Client: My target is a bacterial protein with a MarR-type helix-turn-helix domain. Its sequence is: MMSDAATVPVPLEDQLCFAIYSAGIAIQRAYKPLLDGLGLTYPQYLVLNVLWRQDLQTVGSIAQQLALESSTLTPLLKRLETAGLVARARNPANERQVVVSLTPSGDALRFRAGCLGNTLLEASGETPAALADLNREVTRLRDAVYDHIGAWAAPEAAG

The starting design is a 64-residue minibinder: QRDLIDLGYFDEEDVQPVSRMDRNSPEYLEIKSKFAKGDWTPFFKAAKKAREKREREKERERRR

What is the site like?

Consultant: It spans the target's Trp52 to Thr58 and parts of Ala87 to Asp107, taking in strands, loops and neighbouring helices. All structures and outcomes here are computed predictions, untested by experiment.

Client: Estimate whether alanine in place of Val15 improves, impairs or maintains binding.

Consultant: It likely improves it, and this design becomes the reference, the best so far, on which further changes are made. The starting binder has no reliable placement, whereas this one docks with Ala15, in its second helix, grazing target Thr58. A smaller side chain may let that helix settle closer.

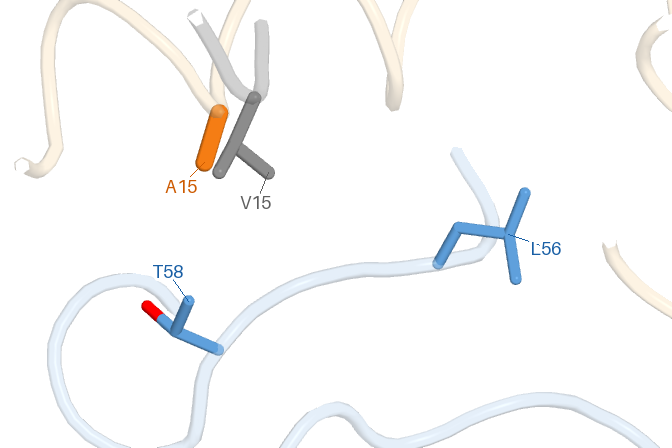
Alanine in place of Val15, with the old side chain gray, the new one orange, and target Leu56 and Thr58 blue. Each close-up shows one of several predicted models, with close polar atoms joined by dashes; some don't hold up in repeat predictions, and the text doesn't count them.

Client: Does the design with valine in place of Phe10 lose affinity?

Consultant: Yes, predicted affinity falls sharply, so the reference stands. Phe10, in a binder loop, rests against target Gln97 and hydrogen-bonds to it through the backbone. With valine, no convincing docking remains, suggesting that this reference relies on the large ring.

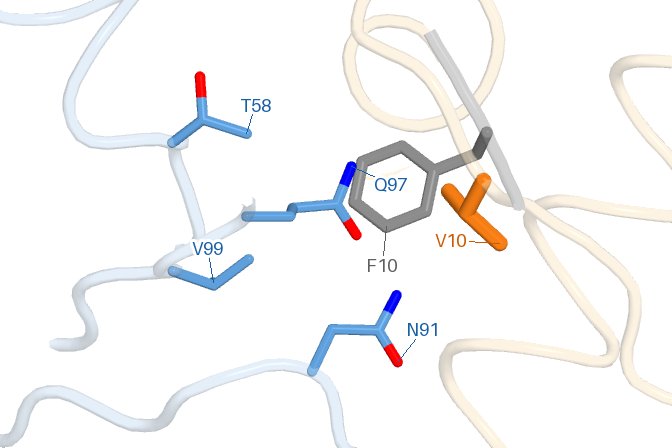
Valine in place of Phe10, with target Thr58, Asn91, Gln97 and Val99.

Client: Does leucine in place of Ala36 do anything to binding at all?

Consultant: Not really, it's predicted to be neutral, and it isn't kept. Ala36, in the third helix, has no lasting contact, while leucine brushes target Ala87, Ser101 and Leu102. Elsewhere, packing is gained on target Ser101 and Pro92, but some on Leu56 goes, as does a hydrogen bond to Arg90's backbone. These shifts may cancel out.

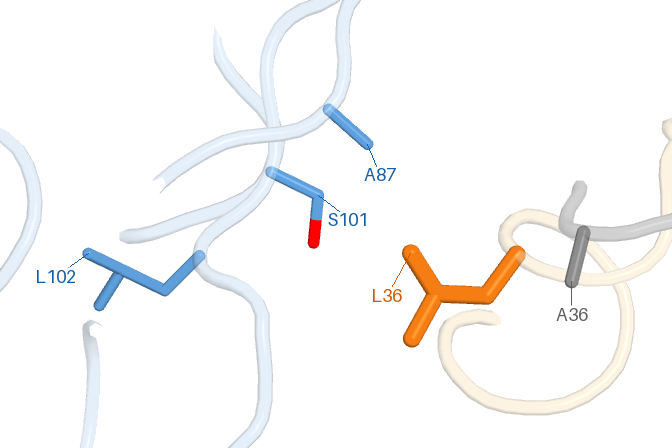
Leucine in place of Ala36, with target Ala87, Ser101 and Leu102.

Client: If leucine in place of Ile5 were the only difference from the reference, would binding remain the same?

Consultant: No, it is predicted to increase, making this the new reference. Neither side chain, in the first helix, holds a contact with the target. Binder Phe10 gains packing on target Asn91, while binder Phe44 loses it and binder Arg20 eases off target Gln54. The contacts don't clearly explain the gain.

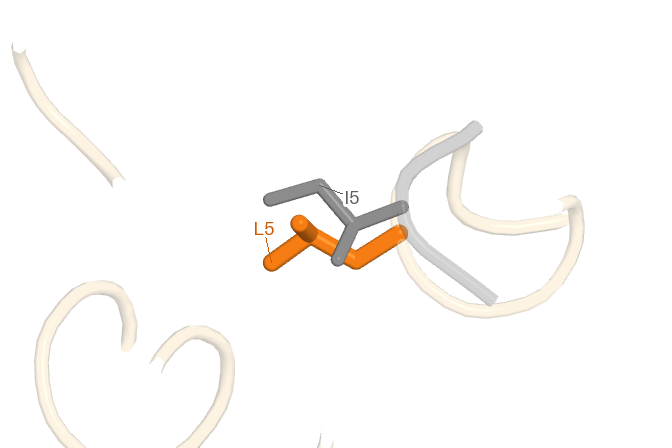
Leucine in place of Ile5, with no target residue near enough to draw.

Client: With Leu5 present, estimate whether valine in place of Phe10 improves, impairs or maintains binding.

Consultant: It likely impairs it severely, so Phe10 stays. Here the ring lies against target Thr58, Asn91 and Gln97, and with valine the binder again finds no dependable position. Valine is probably too short to cover that patch.

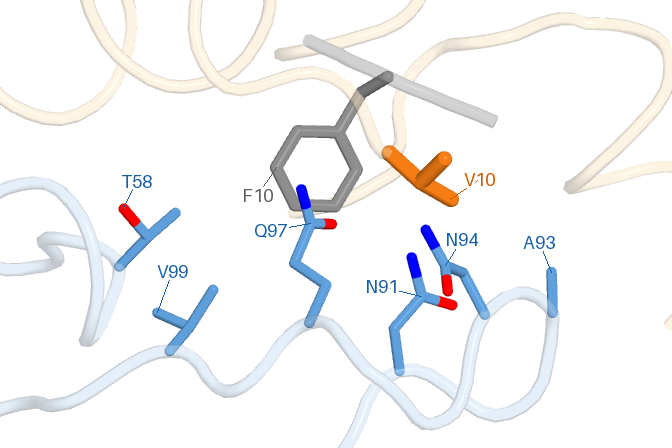
Valine in place of Phe10, with target residues including Thr58, Asn91 and Gln97.

Client: Does this reference lose affinity with leucine in place of Ala36?

Consultant: Yes, much of the predicted affinity is lost, and the change is dropped. Unlike alanine, leucine skims target Ala87, Ser101, Leu102 and Pro104. Despite some new packing elsewhere, binder Arg23 stops packing on target Trp52, and binder Tyr28 loses its hydrogen bond and packing with target Asp55. The added bulk may tilt the binder away from that side.

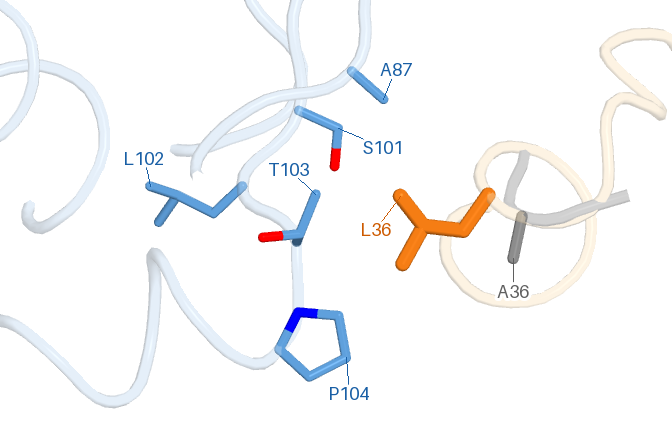
Leucine in place of Ala36, with the old binder laid onto the new pose beside target Ala87 and Ser101 to Pro104.

Client: Does proline in place of Arg23 do anything to binding?

Consultant: Yes, it greatly weakens predicted binding, so arginine stays. This loop residue hydrogen-bonds to the backbone of target Leu51 and Trp52, leans on Trp52 and forms a salt bridge with Asp107, though near the like-charged Arg110. Proline keeps none of these contacts. Its lack of charge and hydrogen-bond donors probably accounts for the loss.

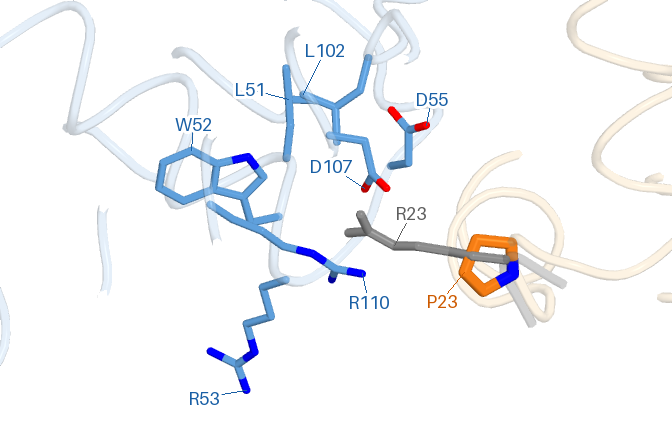
Proline in place of Arg23, with target residues including Leu51, Trp52, Asp107 and Arg110.

Client: If tyrosine in place of Phe43 were the only difference, would binding remain the same?

Consultant: No, it is expected to decrease, and the reference holds. Phe43, in the fourth helix, sits against target Val99. Tyrosine keeps that contact and also reaches target Leu56, but its hydroxyl may be costly to bury among these nonpolar side chains.

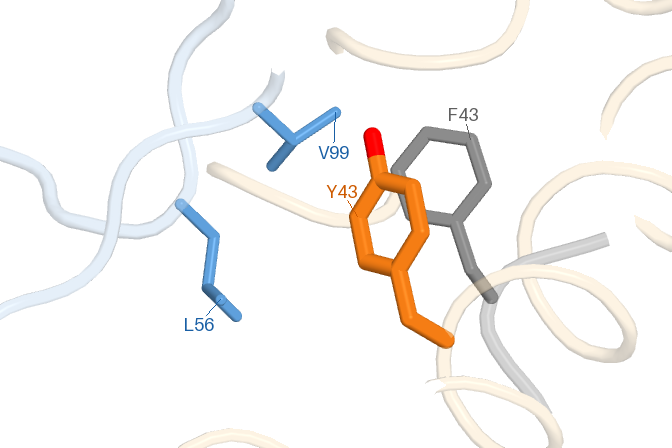
Tyrosine in place of Phe43, with target Leu56 and Val99.

Client: Estimate how tyrosine in place of Arg20 affects binding.

Consultant: It likely impairs it, so it isn't kept. Arg20, in the second helix, only grazes target Gln54, whereas tyrosine presses against it and forms a hydrogen bond. The contacts look better, so they don't explain the result.

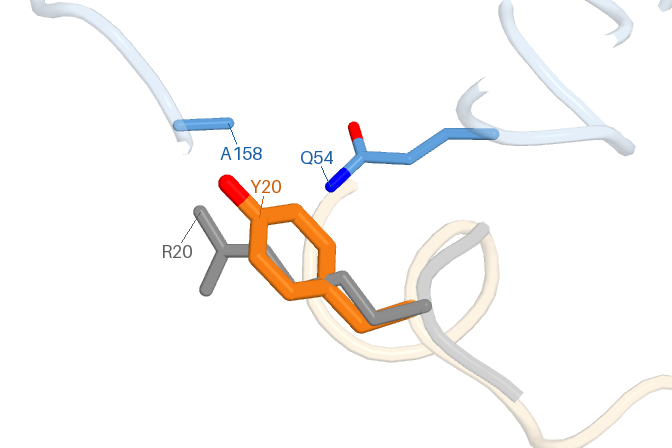
Tyrosine in place of Arg20, with target Gln54 and Ala158.

Client: Does the design with asparagine in place of Phe43 lose affinity?

Consultant: Yes, the predicted loss is large, and Phe43 stays. The ring's contact with target Val99 gives way to a binder with no trustworthy placement. Together with the tyrosine result, this suggests that the position prefers a fully nonpolar side chain.

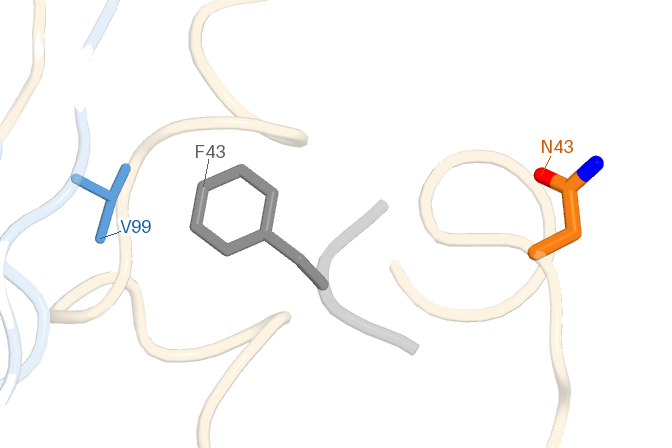
Asparagine in place of Phe43, laid onto the earlier design's pose beside target Val99.

Client: Take valine in place of Phe10, alanine in place of Pro17, leucine in place of Ala36 and leucine in place of Phe44. Together, do they do anything to binding?

Consultant: Yes, they greatly strengthen predicted binding, and all four enter the reference. Val10 gives up the ring's contacts but forms a backbone-to-backbone hydrogen bond with target Ala93, and its backbone also bonds to target Asn94. Leu44, in the fourth helix, settles on target Ala93, whereas Phe44 only brushed Asn91. Leu36 touches the target lightly, and position 17, in the second helix, has no stable contact either way.

Elsewhere, binder Tyr9 and Ser19 gain hydrogen bonds to target Asn94 and Gln54 respectively, while binder Gly8 and Arg23 lose contacts. Removing proline may free the backbone to fit differently, but no single change can take the credit. Val10 and Leu36 each fare badly alone on the same reference, so their effects appear to depend on context.

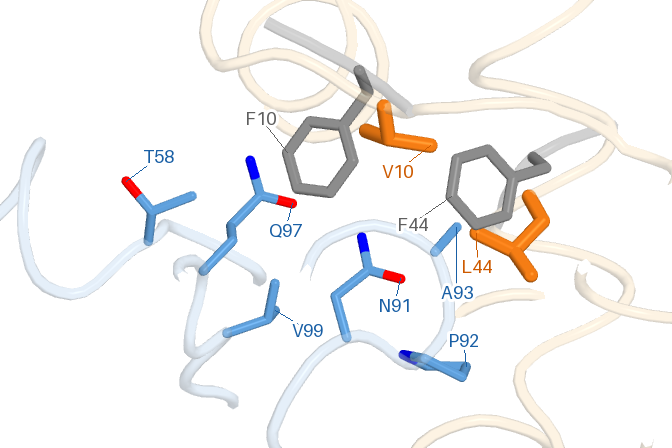
Valine in place of Phe10 and leucine in place of Phe44, with target residues including Asn91, Pro92, Ala93 and Gln97.

Client: With isoleucine in place of Leu5, arginine in place of Gln16, phenylalanine in place of Tyr28 and lysine in place of Leu29, would binding remain the same?

Consultant: Yes, it is predicted to stay about the same, and the reference is unchanged. Positions 5 and 16 lose faint contacts with target Pro92 and Gln54. In the third helix, Phe28 keeps tyrosine's packing on target Leu56 and adds Asp55, while position 29 stays unengaged. Binder Arg23 replaces Lys32 in the salt bridge to target Asp107, and binder Ser19 loses hydrogen bonds. The exchange seems roughly even.

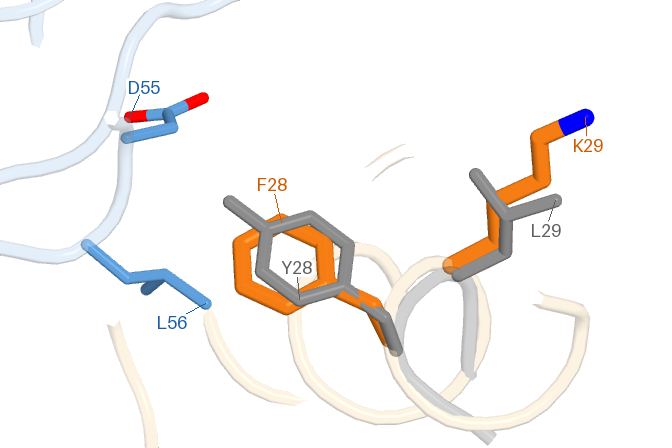
Phenylalanine in place of Tyr28 and lysine in place of Leu29, with target Asp55 and Leu56.

Client: Estimate whether phenylalanine in place of Tyr9 improves, impairs or maintains binding.

Consultant: It likely maintains it, and the reference keeps Tyr9. Either ring in this loop lies against target Asn94, but only tyrosine hydrogen-bonds to it. That bond apparently adds little, perhaps because water competes for it.

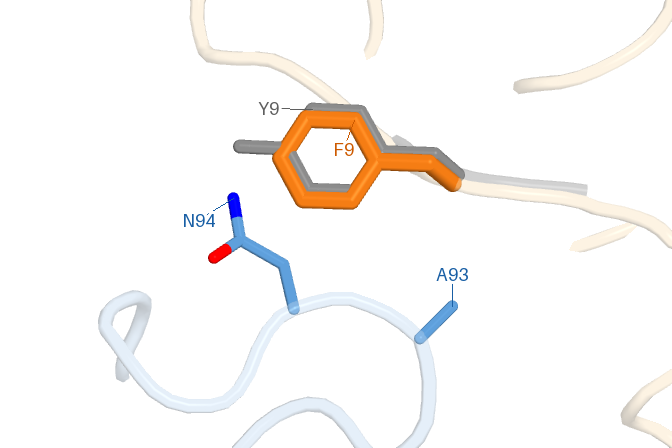
Phenylalanine in place of Tyr9, with target Ala93 and Asn94.

Client: Does the design with tyrosine in place of Trp40 lose affinity?

Consultant: Yes, computed affinity drops steeply, so Trp40 stays. From the fourth helix, tryptophan spreads across target Ala89, Arg90, Asn91, Pro92 and Val99. Tyrosine covers only Ala89 and Pro92, and the hydrogen bonds from binder Val10 and Ser19 to the target backbone disappear. The broader ring may steady the whole interface.

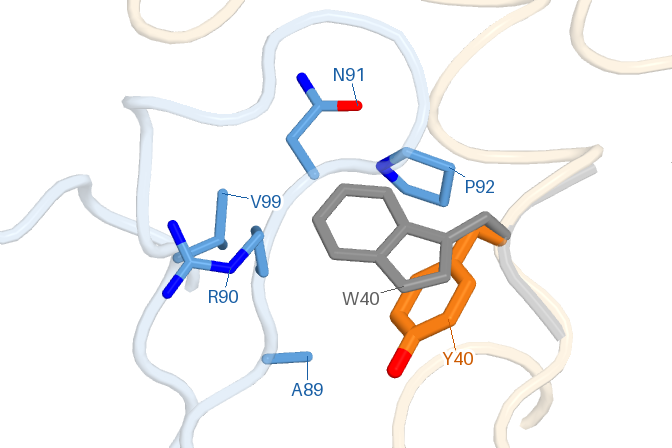
Tyrosine in place of Trp40, with target Ala89 to Pro92 and Val99.

Client: Does methionine in place of Trp40 do anything to binding?

Consultant: Yes, it weakens predicted binding, though less than tyrosine does, and is also set aside. Methionine reaches target Ala89, Asn91 and Val99 but misses Arg90 and Pro92. The same hydrogen bonds go, along with binder Tyr9's to target Asn94. A flexible chain may adapt better than tyrosine without matching tryptophan's breadth.

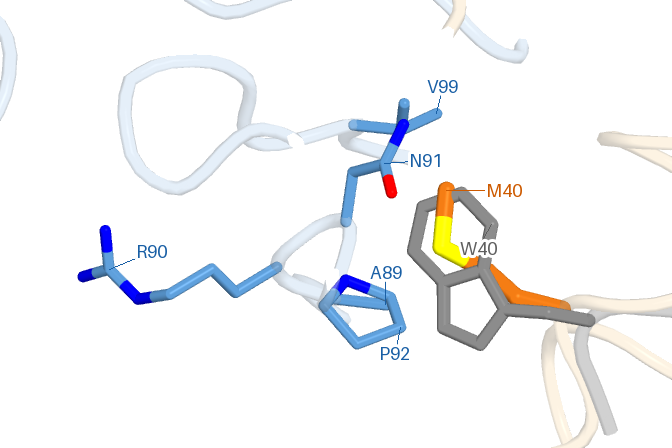
Methionine in place of Trp40, with target Ala89 to Pro92 and Val99.

Client: If glutamine in place of Tyr28 were the only difference, would binding remain the same?

Consultant: Yes, modelled binding is about the same, and Tyr28 is retained. Glutamine also rests on target Leu56, so a ring seems unnecessary. Binder Ser19 trades its hydrogen bonds for packing on target Gln57, and binder Arg23 again takes over the salt bridge to target Asp107.

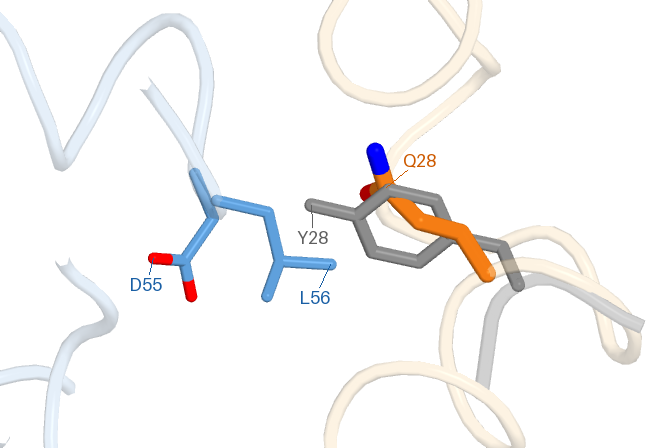
Glutamine in place of Tyr28, with target Asp55 and Leu56.

Client: Which design is best overall?

Consultant: The one carrying Leu5, Val10, Ala15, Ala17, Leu36 and Leu44. It has a confidently modelled interface and is predicted to bind far better than the start: QRDLLDLGYVDEEDAQAVSRMDRNSPEYLEIKSKFLKGDWTPFLKAAKKAREKREREKERERRR

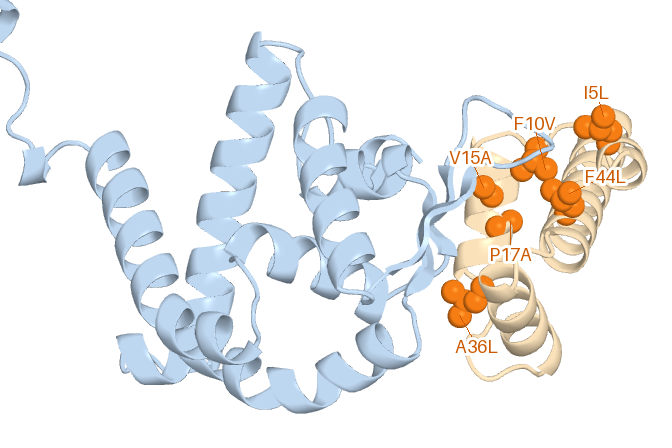
The whole final complex, with the target pale blue, the binder pale orange and side chains that differ from the start as orange spheres.

Client: What does this target want from a binder?

Consultant: The predictions favor a nonpolar centre: a broad tryptophan at binder position 40 over target Ala89 to Pro92 and Val99, and phenylalanine at 43 on Val99. Binder Phe35, never varied, covers target Leu56, Ala89, Val99 and Ser101.

Around that centre, they favor polar contacts. Binder Val10's backbone bonds to target Ala93 and Asn94, with binder Leu44 packed alongside. Binder Glu12 bonds to target Thr58, Ser19 to target Gln54 and Asp55, and Arg23 to the backbone of target Trp52, while binder Lys32 pairs with target Asp55 and Asp107. In the binder, alanine is preferred to valine at 15, position 9 accepts phenylalanine, and 28 tolerates glutamine.

The predictions argue against shrinking binder Trp40, adding polarity at 43, proline at 23 and tyrosine at 20. They favor Val10 and Leu36 only in the combination with Ala17 and Leu44, so avoid introducing either alone.